The target is a glutathione peroxidase from Rhodobacterales: MTAAAAATGERNGQMPHVTLNSIDGGEIDLGDYAGKPILLVNTASLCAFTPQFAGLQDLWDAYRSDGLMVLAVPSDDFRQELENEEAVRDYCAMHFGIDMPMTAITPVLGEGAHPLYLWLAGEGVVPKWNFHKVLIDRDGRVITDWPSAVQPMSPMITEAVEGALGG

The starting design is an 86-residue minibinder: MSREEMIEFIEREHERLMRRNRDLEGVPEGRRILREARLIREFAEFLLRWGKLSERDRRRVLEWFEEIVEESRRALERVREEVRRR

The predicted pose of the binder on its target:
């Protein structure tokens, strides 16, 4: 992506219906979530923001019945992830009671990024660190994003999520 | 350092952080930082006790914990300074 292409502000594209590998060994097909807003968060196990998993689960619990998807995408691109996906899965499940959808360890930066994150980069959204949050509306368009320091249950995020749900 | 020695070290460093900053539990930002530090200790101990980590990852867990405790200490010092200004 050139700087000129990013400057044109082409955020009107829709999220592609791609698949990601699930941390559980199957697949997560984004086409199955058509019509649902998505909060997308790249994560890592050994990050200062890792306690935010608890808040992400709270957000998932609060809004899943209203149609929100919360998708966690573990990545080692910021060099703070464990080597073993089973350790990541067991760590999250046992300590946070996490049952939100979670992918396998996935590249999120650069030309080797998963197609979902290549699409986001084309929309002008590139994670700046672990626990970067992206809100995608029911039509698959990026609404906004937030840096790592914004807590999942902050009014900034919950109000935006409620807006995306109410529409 | 053995796994058990790492766990004992983590417990001592966390207890020291909590003891020195217990007074800040009454301040919202202080309470958040102290809660997060406790979660980080629990995470570090889980990973070390579970026994599935490579030697490299065990060292990374310990280094991660040490960095977080130091960051927490500095953040709590800033909270203390802000409280004193008010």
């Amino acid at each position: 992506m050139t700087a000129a292409a990013a400057a044109t502000g082409e955020r009107n594209g829709q999220m592609p219906h791609v698949t990601l590998n699930s941390i559980d060994g199957g697949e997560i097909d984004l086409g199955d979530y058509a019509g649902k807003p998505i909060l997308l968060v790249n994560t890592a196990s050994l990050c200062a923001f890792t306690p935010q998993f608890a808040g992400l689960q709270d957000l998932w619990d609060a809004y899943r019945s209203d149609g929100l998807m919360v998708l966690a995408v573990p990545s080692d691109d910021f060099r703070q992830e464990l080597e073993n996906e089973e350790a990541v899965r067991d760590y999250c499940a046992m300590h946070f009671g996490i049952d939100m959808p979670m992918t396998a360890i996935t590249p999120v930066l650069g030309e080797g990024a998963h197609p979902l994150y290549l699409w986001l980069a084309g929309e002008g959204v590139v994670p700046k660190w672990n626990f970067h949050k992206v809100l995608i509306d029911r039509d698959g368009r990026v609404i906004t994003d937030w840096p790592s320091a914004v807590q999942p249950m902050s009014p900034m995020i919950t109000e935006a999520v409620e807006g995306a749900l109410g529409g | 350092m053995s796994r058990e020695e790492m766990i004992e070290f983590i417990e001592r460093e966390h207890e020291r952080l909590m003891r020195r900053n217990r007074d800040l539990e009454g301040v919202p930002e202080g309470r958040r930082i102290l809660r997060e530090a406790r979660l980080i200790r629990e995470f570090a101990e889980f990973l070390l006790r579970w026994g599935k980590l490579s030697e490299r990852d065990r060292r990374r867990v310990l280094e991660w914990f040490e960095e977080i405790v130091e960051e927490s200490r500095r953040a709590l010092e800033r909270v203390r300074e802000e409280v004193r200004r008010r």

The site combines a helical patch of the target, including Ala87, Tyr91, Met94 and His95, with loop residues Ser45 to Ala48 and an acidic stretch from Asp76 to Asn84. The binder's second helix lies against the patch, and its third helix faces the loops. All structures here are computed, so every effect on binding is a prediction rather than a measurement. Each design is compared with its parent, the best design up to that point.

The first design makes Leu47Ser in the binder's second helix, where leucine rests against target Tyr91. Predicted binding is reduced, and the starting design remains the parent. The model cannot place the variant reliably, but serine is probably too small and polar to replace leucine against an aromatic ring.

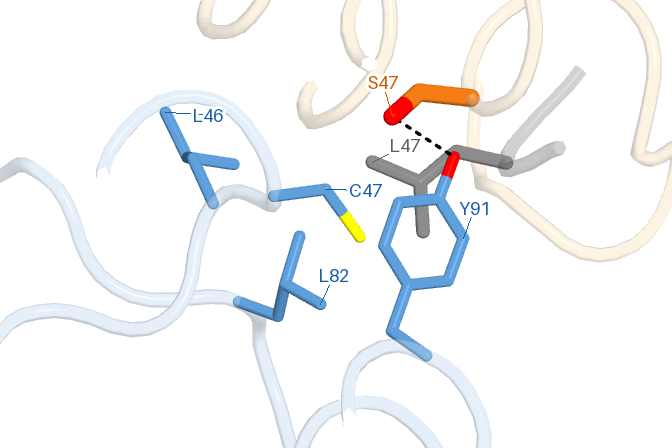
Leu47Ser is shown with the old side chain in gray, the new one in orange, and target Leu46, Cys47, Leu82 and Tyr91 in blue. Throughout, dashed lines are the polar contacts of just the one model drawn; a bond that most other predictions lack is treated as absent in the text.

Phe43Gln, one helical turn away, replaces a ring that touches target Thr50, Tyr91, His95 and Phe96. Predicted affinity rises sharply, and this design becomes the parent. Glutamine stays against Tyr91 and His95 and adds a hydrogen bond to Tyr91, suggesting that this aromatic patch also rewards a polar partner. The binder loses its contact with target Pro51 while reaching Asn84 and Asp76, so a shift in seating may contribute.

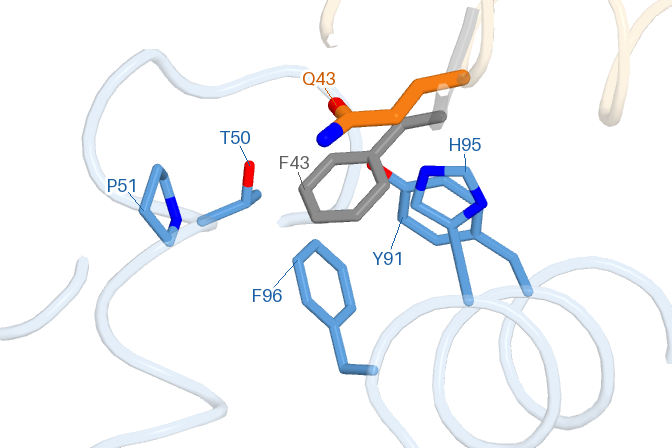
Phe43Gln is shown with target Thr50, Pro51, Tyr91, His95 and Phe96.

Asp57Glu lengthens a third-helix side chain that lies against target Leu82 and Glu83 and hydrogen-bonds to the backbone of Glu83 and Asn84. The calculation disfavors it. Glutamate keeps the Glu83 contacts but loses Leu82 and Asn84. The shorter acid seems to fit this loop better, offsetting the cost of sitting near a like charge.

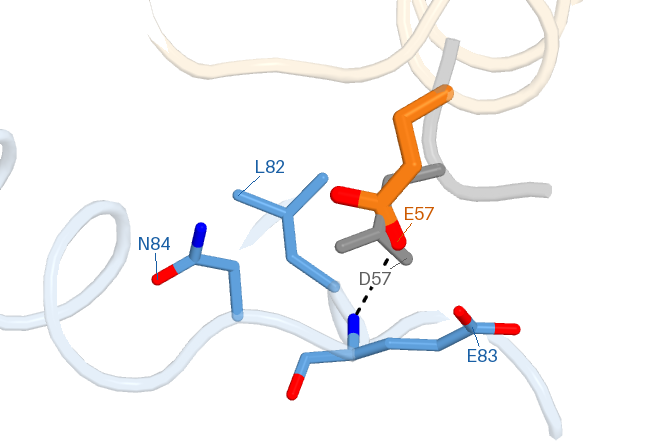
Asp57Glu is shown with target Leu82, Glu83 and Asn84.

At the end of the second helix, Trp50Tyr replaces an indole that covers target Asn84, Glu86, Ala87 and Asp90 and hydrogen-bonds to Asp90. Predicted affinity falls. Tyrosine makes no lasting contact with the target, perhaps because its smaller ring cannot span the same surface.

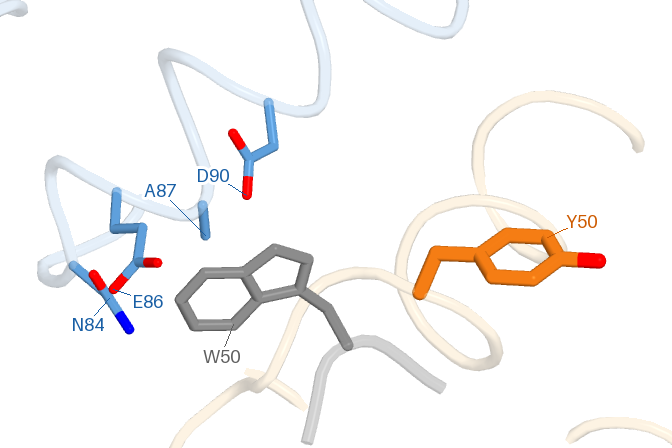
Trp50Tyr is shown with target Asn84, Glu86, Ala87 and Asp90.

Trp50Phe exchanges the same tryptophan, with its broad contact and its bond to target Asp90, for a purely nonpolar ring. By the model, this design is less likely to bind. Phenylalanine still touches target Ala87 and Asp90, but it covers less and cannot donate the hydrogen bond, which may explain the loss.

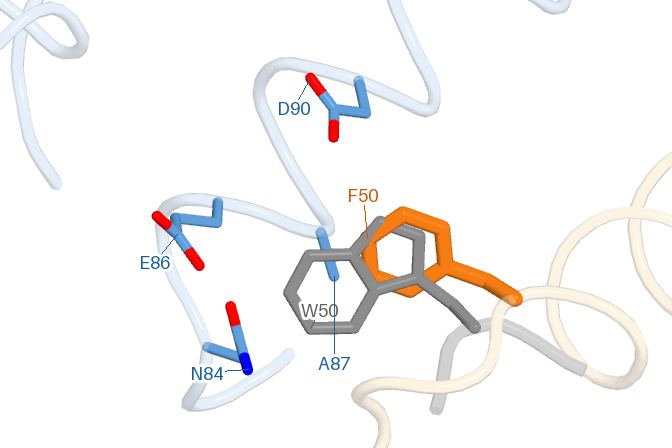
Trp50Phe is shown with target Asn84, Glu86, Ala87 and Asp90.

Gln43His/Leu47Arg changes both the glutamine bonded to target Tyr91 and the leucine that now touches target Leu82 and Tyr91. Predicted binding is greatly reduced, and no dependable bound arrangement emerges. Putting a charge into leucine's hydrophobic seat is a plausible cause, although the effects of the two edits cannot be separated.

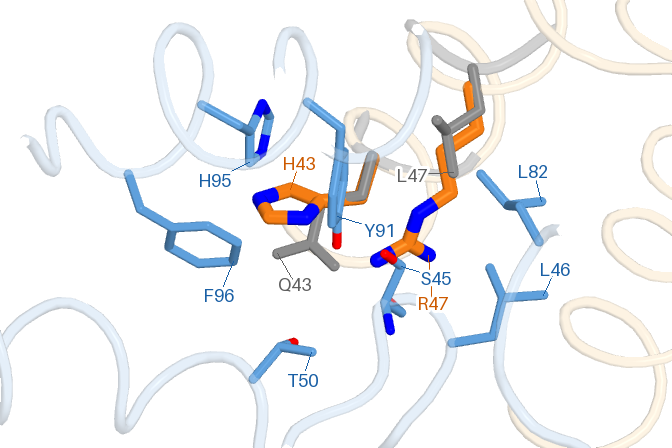
Gln43His/Leu47Arg is overlaid on the parent's pose, near target Thr50, Leu82, Tyr91 and His95.

In the third helix, Arg56Trp replaces an arginine that forms salt bridges with target Asp76 and Glu83. The calculation strongly disfavors the edit and leaves the binder's placement uncertain. A bulky neutral ring is presumably a poor substitute for a flexible positive charge beside these acids.

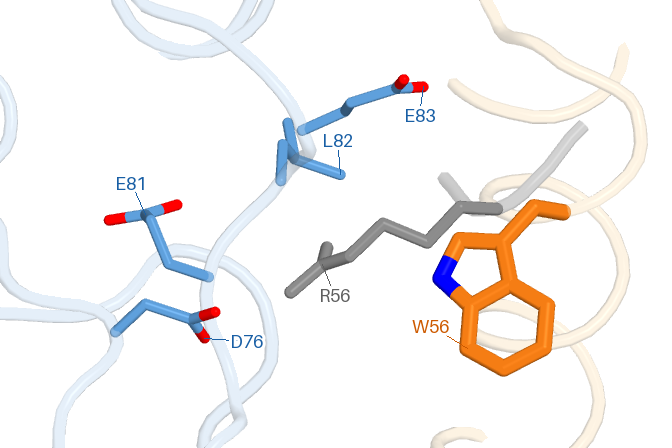
Arg56Trp is shown with target Asp76, Glu81, Leu82 and Glu83.

Leu39Phe enlarges a second-helix residue that only grazes target His95. Predicted affinity falls steeply. The ring reaches target Pro51 and Phe96, but binder Trp50 loses its contact with target Asn84 and its hydrogen bond to Asp90. Extra bulk at one point on the helix may unsettle contacts farther along it.

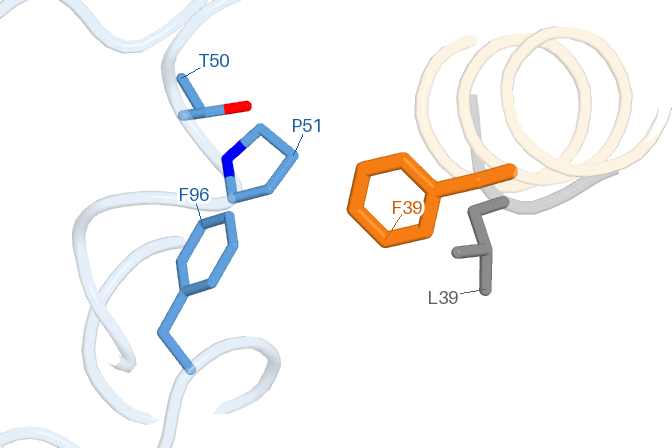
Leu39Phe is shown with target Thr50, Pro51 and Phe96.

Arg56Lys keeps the positive charge at the position that bridges target Asp76 and Glu83. Predicted binding is reduced. Lysine pairs with Glu83 but no longer with Asp76, so arginine's longer reach and broader charged group appear to matter in this parent.

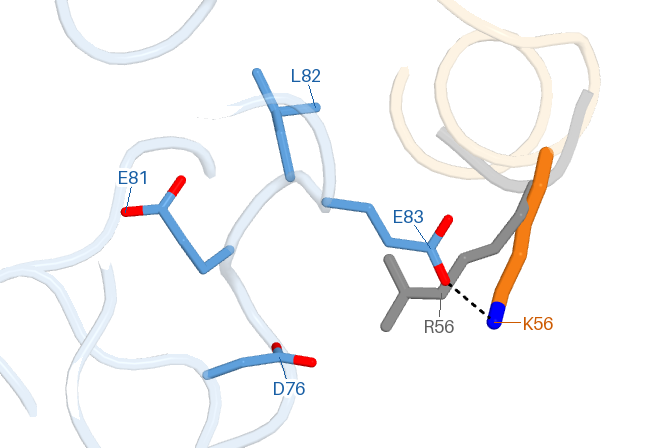
Arg56Lys is shown with target Asp76, Glu81, Leu82 and Glu83.

Arg60Glu reverses a charge in the third helix, where arginine pairs with target Asp76, leans on Arg79 and hydrogen-bonds to the Glu81 backbone. The model makes this design far less likely to bind and finds no convincing placement for it. The acidic loop probably repels glutamate, which also cannot donate a hydrogen bond as arginine does.

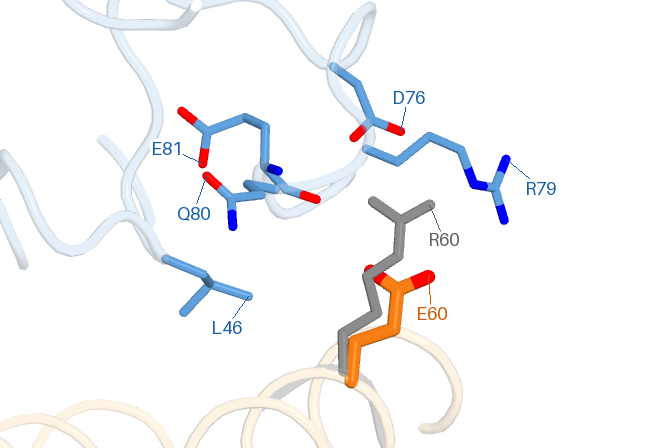
Arg60Glu is overlaid on the parent's pose, near target Asp76, Arg79, Gln80 and Glu81.

Gly51Val adds a side chain in the loop between the second and third helices, where glycine has no persistent target contact. Predicted binding is improved, and the edit joins Phe43Gln in the parent. Valine nestles against target Ala87 and Tyr91, likely covering nonpolar surface that glycine leaves open. Nearby, binder Leu53 reaches target Leu82, while binder Trp50 gives up some contact.

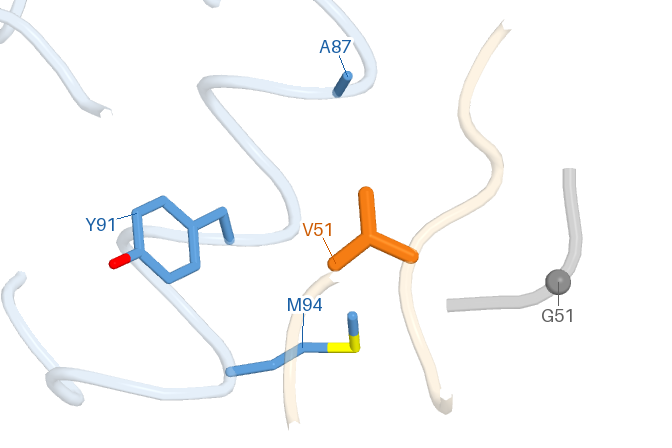
Gly51Val is shown with target Ala87, Tyr91 and Met94, with the earlier binder overlaid on the variant's pose.

Gln43Arg replaces a glutamine that now hydrogen-bonds to target Thr50 and Tyr91 and touches His95 and Phe96. The calculation favors the edit, and it is carried forward. Arginine keeps those hydrogen bonds and adds others to the backbone of target Ser45 and Cys47. Its length and multiple donors seem to let it engage the helical patch and the neighboring loop together.

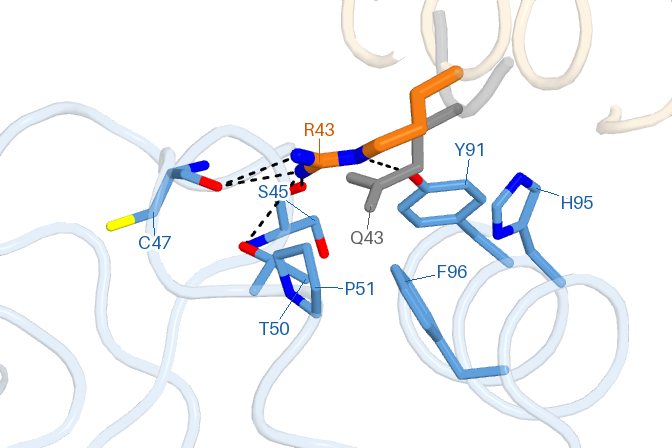
Gln43Arg is shown with target Ser45, Cys47, Thr50, Tyr91 and His95.

Trp64Tyr alters a third-helix residue that lies against target Leu46 and hydrogen-bonds to its backbone. Predicted affinity falls. Tyrosine touches target Leu46 and Cys47 without making that bond, and binder Arg43 loses its bonds to target Ser45, Cys47 and Tyr91. The indole may help hold the binder where Arg43 can reach its partners.

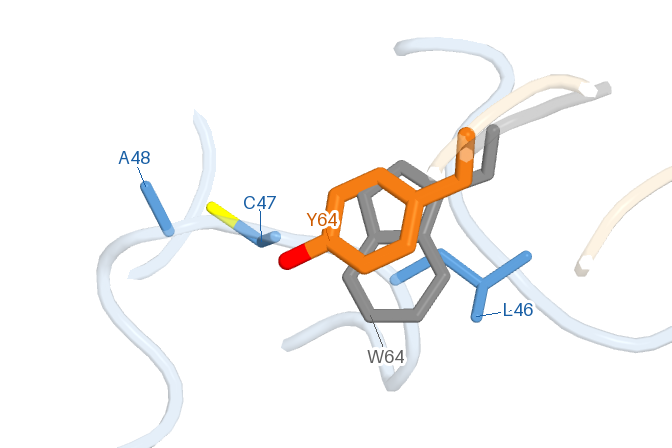
Trp64Tyr is shown with target Leu46, Cys47 and Ala48.

Ser54Gln lengthens a binder loop residue that only brushes target Glu83. Predicted binding is much reduced. Glutamine makes marginal contact with target Asn84, and binder Arg43 again loses its bonds to target Ser45, Cys47 and Tyr91. The local contacts do not explain so large and distant an effect.

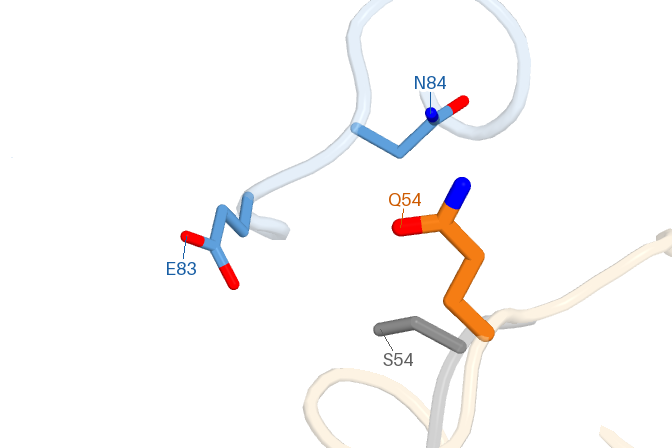
Ser54Gln is shown with target Glu83 and Asn84.

Ser54His/Ile68Glu changes that same serine near target Glu83, along with a third-helix isoleucine that has no stable target contact in the parent. Predicted affinity rises, and both edits enter the parent. Histidine settles against target Asn84, while glutamate just reaches target Gln80. The histidine contact is a possible reason, but neither edit is tested alone.

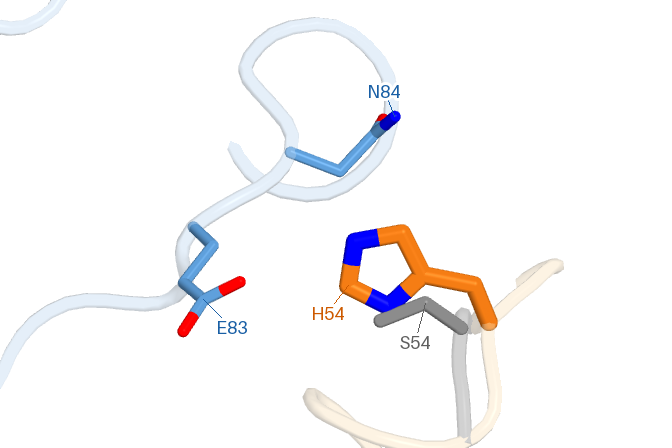
Ser54His is shown with target Glu83 and Asn84.

Val51Ala trims the loop side chain that sits against target Ala87 and Tyr91. This design is strongly disfavored by the calculation. Alanine has no sustained target contact, and binder Arg43 loses its bonds to target Ser45, Cys47 and Thr50. Like glycine, alanine appears too small to fill this space.

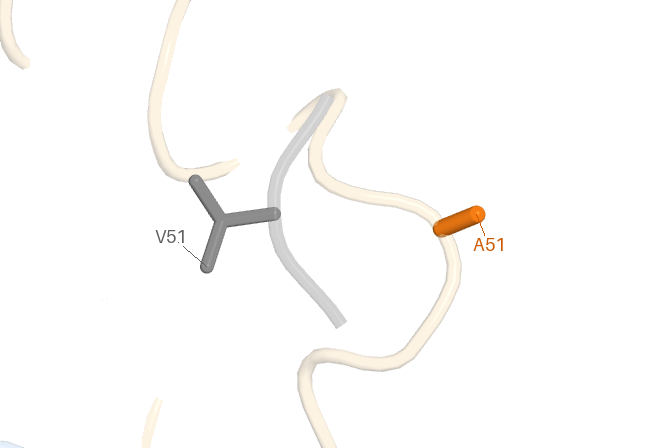
Val51Ala is shown with the earlier binder overlaid on the variant's pose.

His54Lys/Arg60Lys replaces the histidine against target Asn84 and the arginine that now pairs with target Asp76 and Glu83 and bonds to the Glu81 backbone. By the model, binding becomes far less likely. Binder Lys54 scarcely meets Asn84, while binder Lys60 keeps Asp76 and Glu81 and gains target Leu46 but loses Glu83. Either edit, or both, could be responsible.

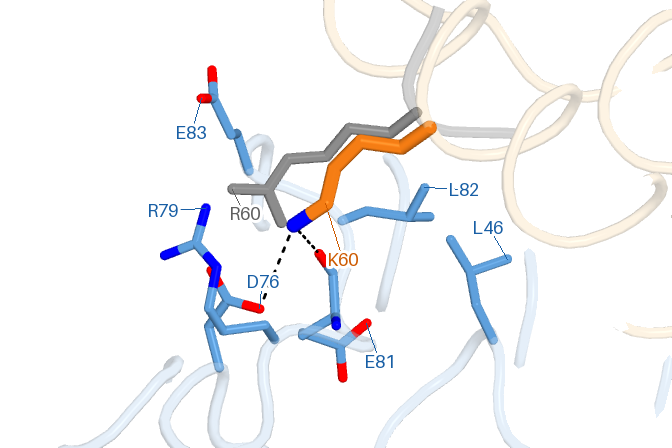
Arg60Lys is shown with target Leu46, Asp76, Glu81 and Glu83.

The best design overall carries Phe43Arg/Gly51Val/Ser54His/Ile68Glu, with a confidently modeled interface and predicted binding greatly improved over the start: MSREEMIEFIEREHERLMRRNRDLEGVPEGRRILREARLIRERAEFLLRWVKLHERDRRRVLEWFEEEVEESRRALERVREEVRRR

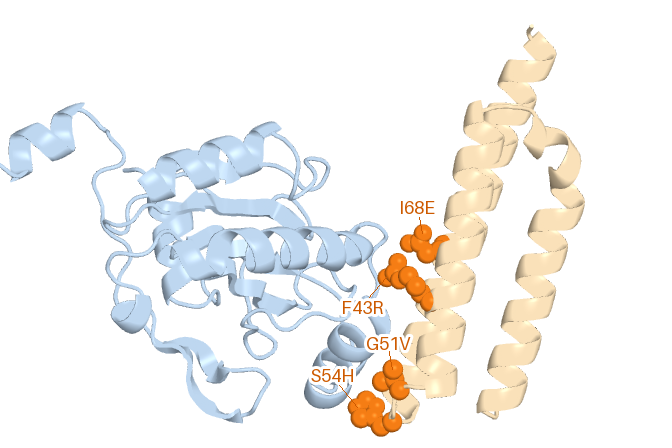
The whole final complex shows the target in pale blue, the binder in pale orange, and the side chains that differ from the start as orange spheres.

Against this target, the predictions favor a long hydrogen-bond donor at binder position 43, best arginine, reaching target Thr50, Tyr91 and the backbone of Ser45 and Cys47. They favor hydrophobic cover around target Tyr91, supplied by binder Phe46, Leu47 and Val51. Facing the acidic loop, they prefer arginine at binder positions 56 and 60 and the short aspartate at 57. Tryptophan is preferred at 64, where it bonds to the backbone of target Leu46, and at 50, although that residue is not among the final design's main contacts. Histidine at 54 is favored in combination with glutamate at 68.

The calculations argue against a small polar residue at binder position 47, phenylalanine at 39, smaller rings at 50 or 64, anything smaller than valine at 51, glutamine at 54, and loss of positive charge at 56 or 60. Even edits that preserve charge or aromatic character can lower predicted affinity, so a side chain's reach and hydrogen-bonding groups deserve as much attention as its chemical class.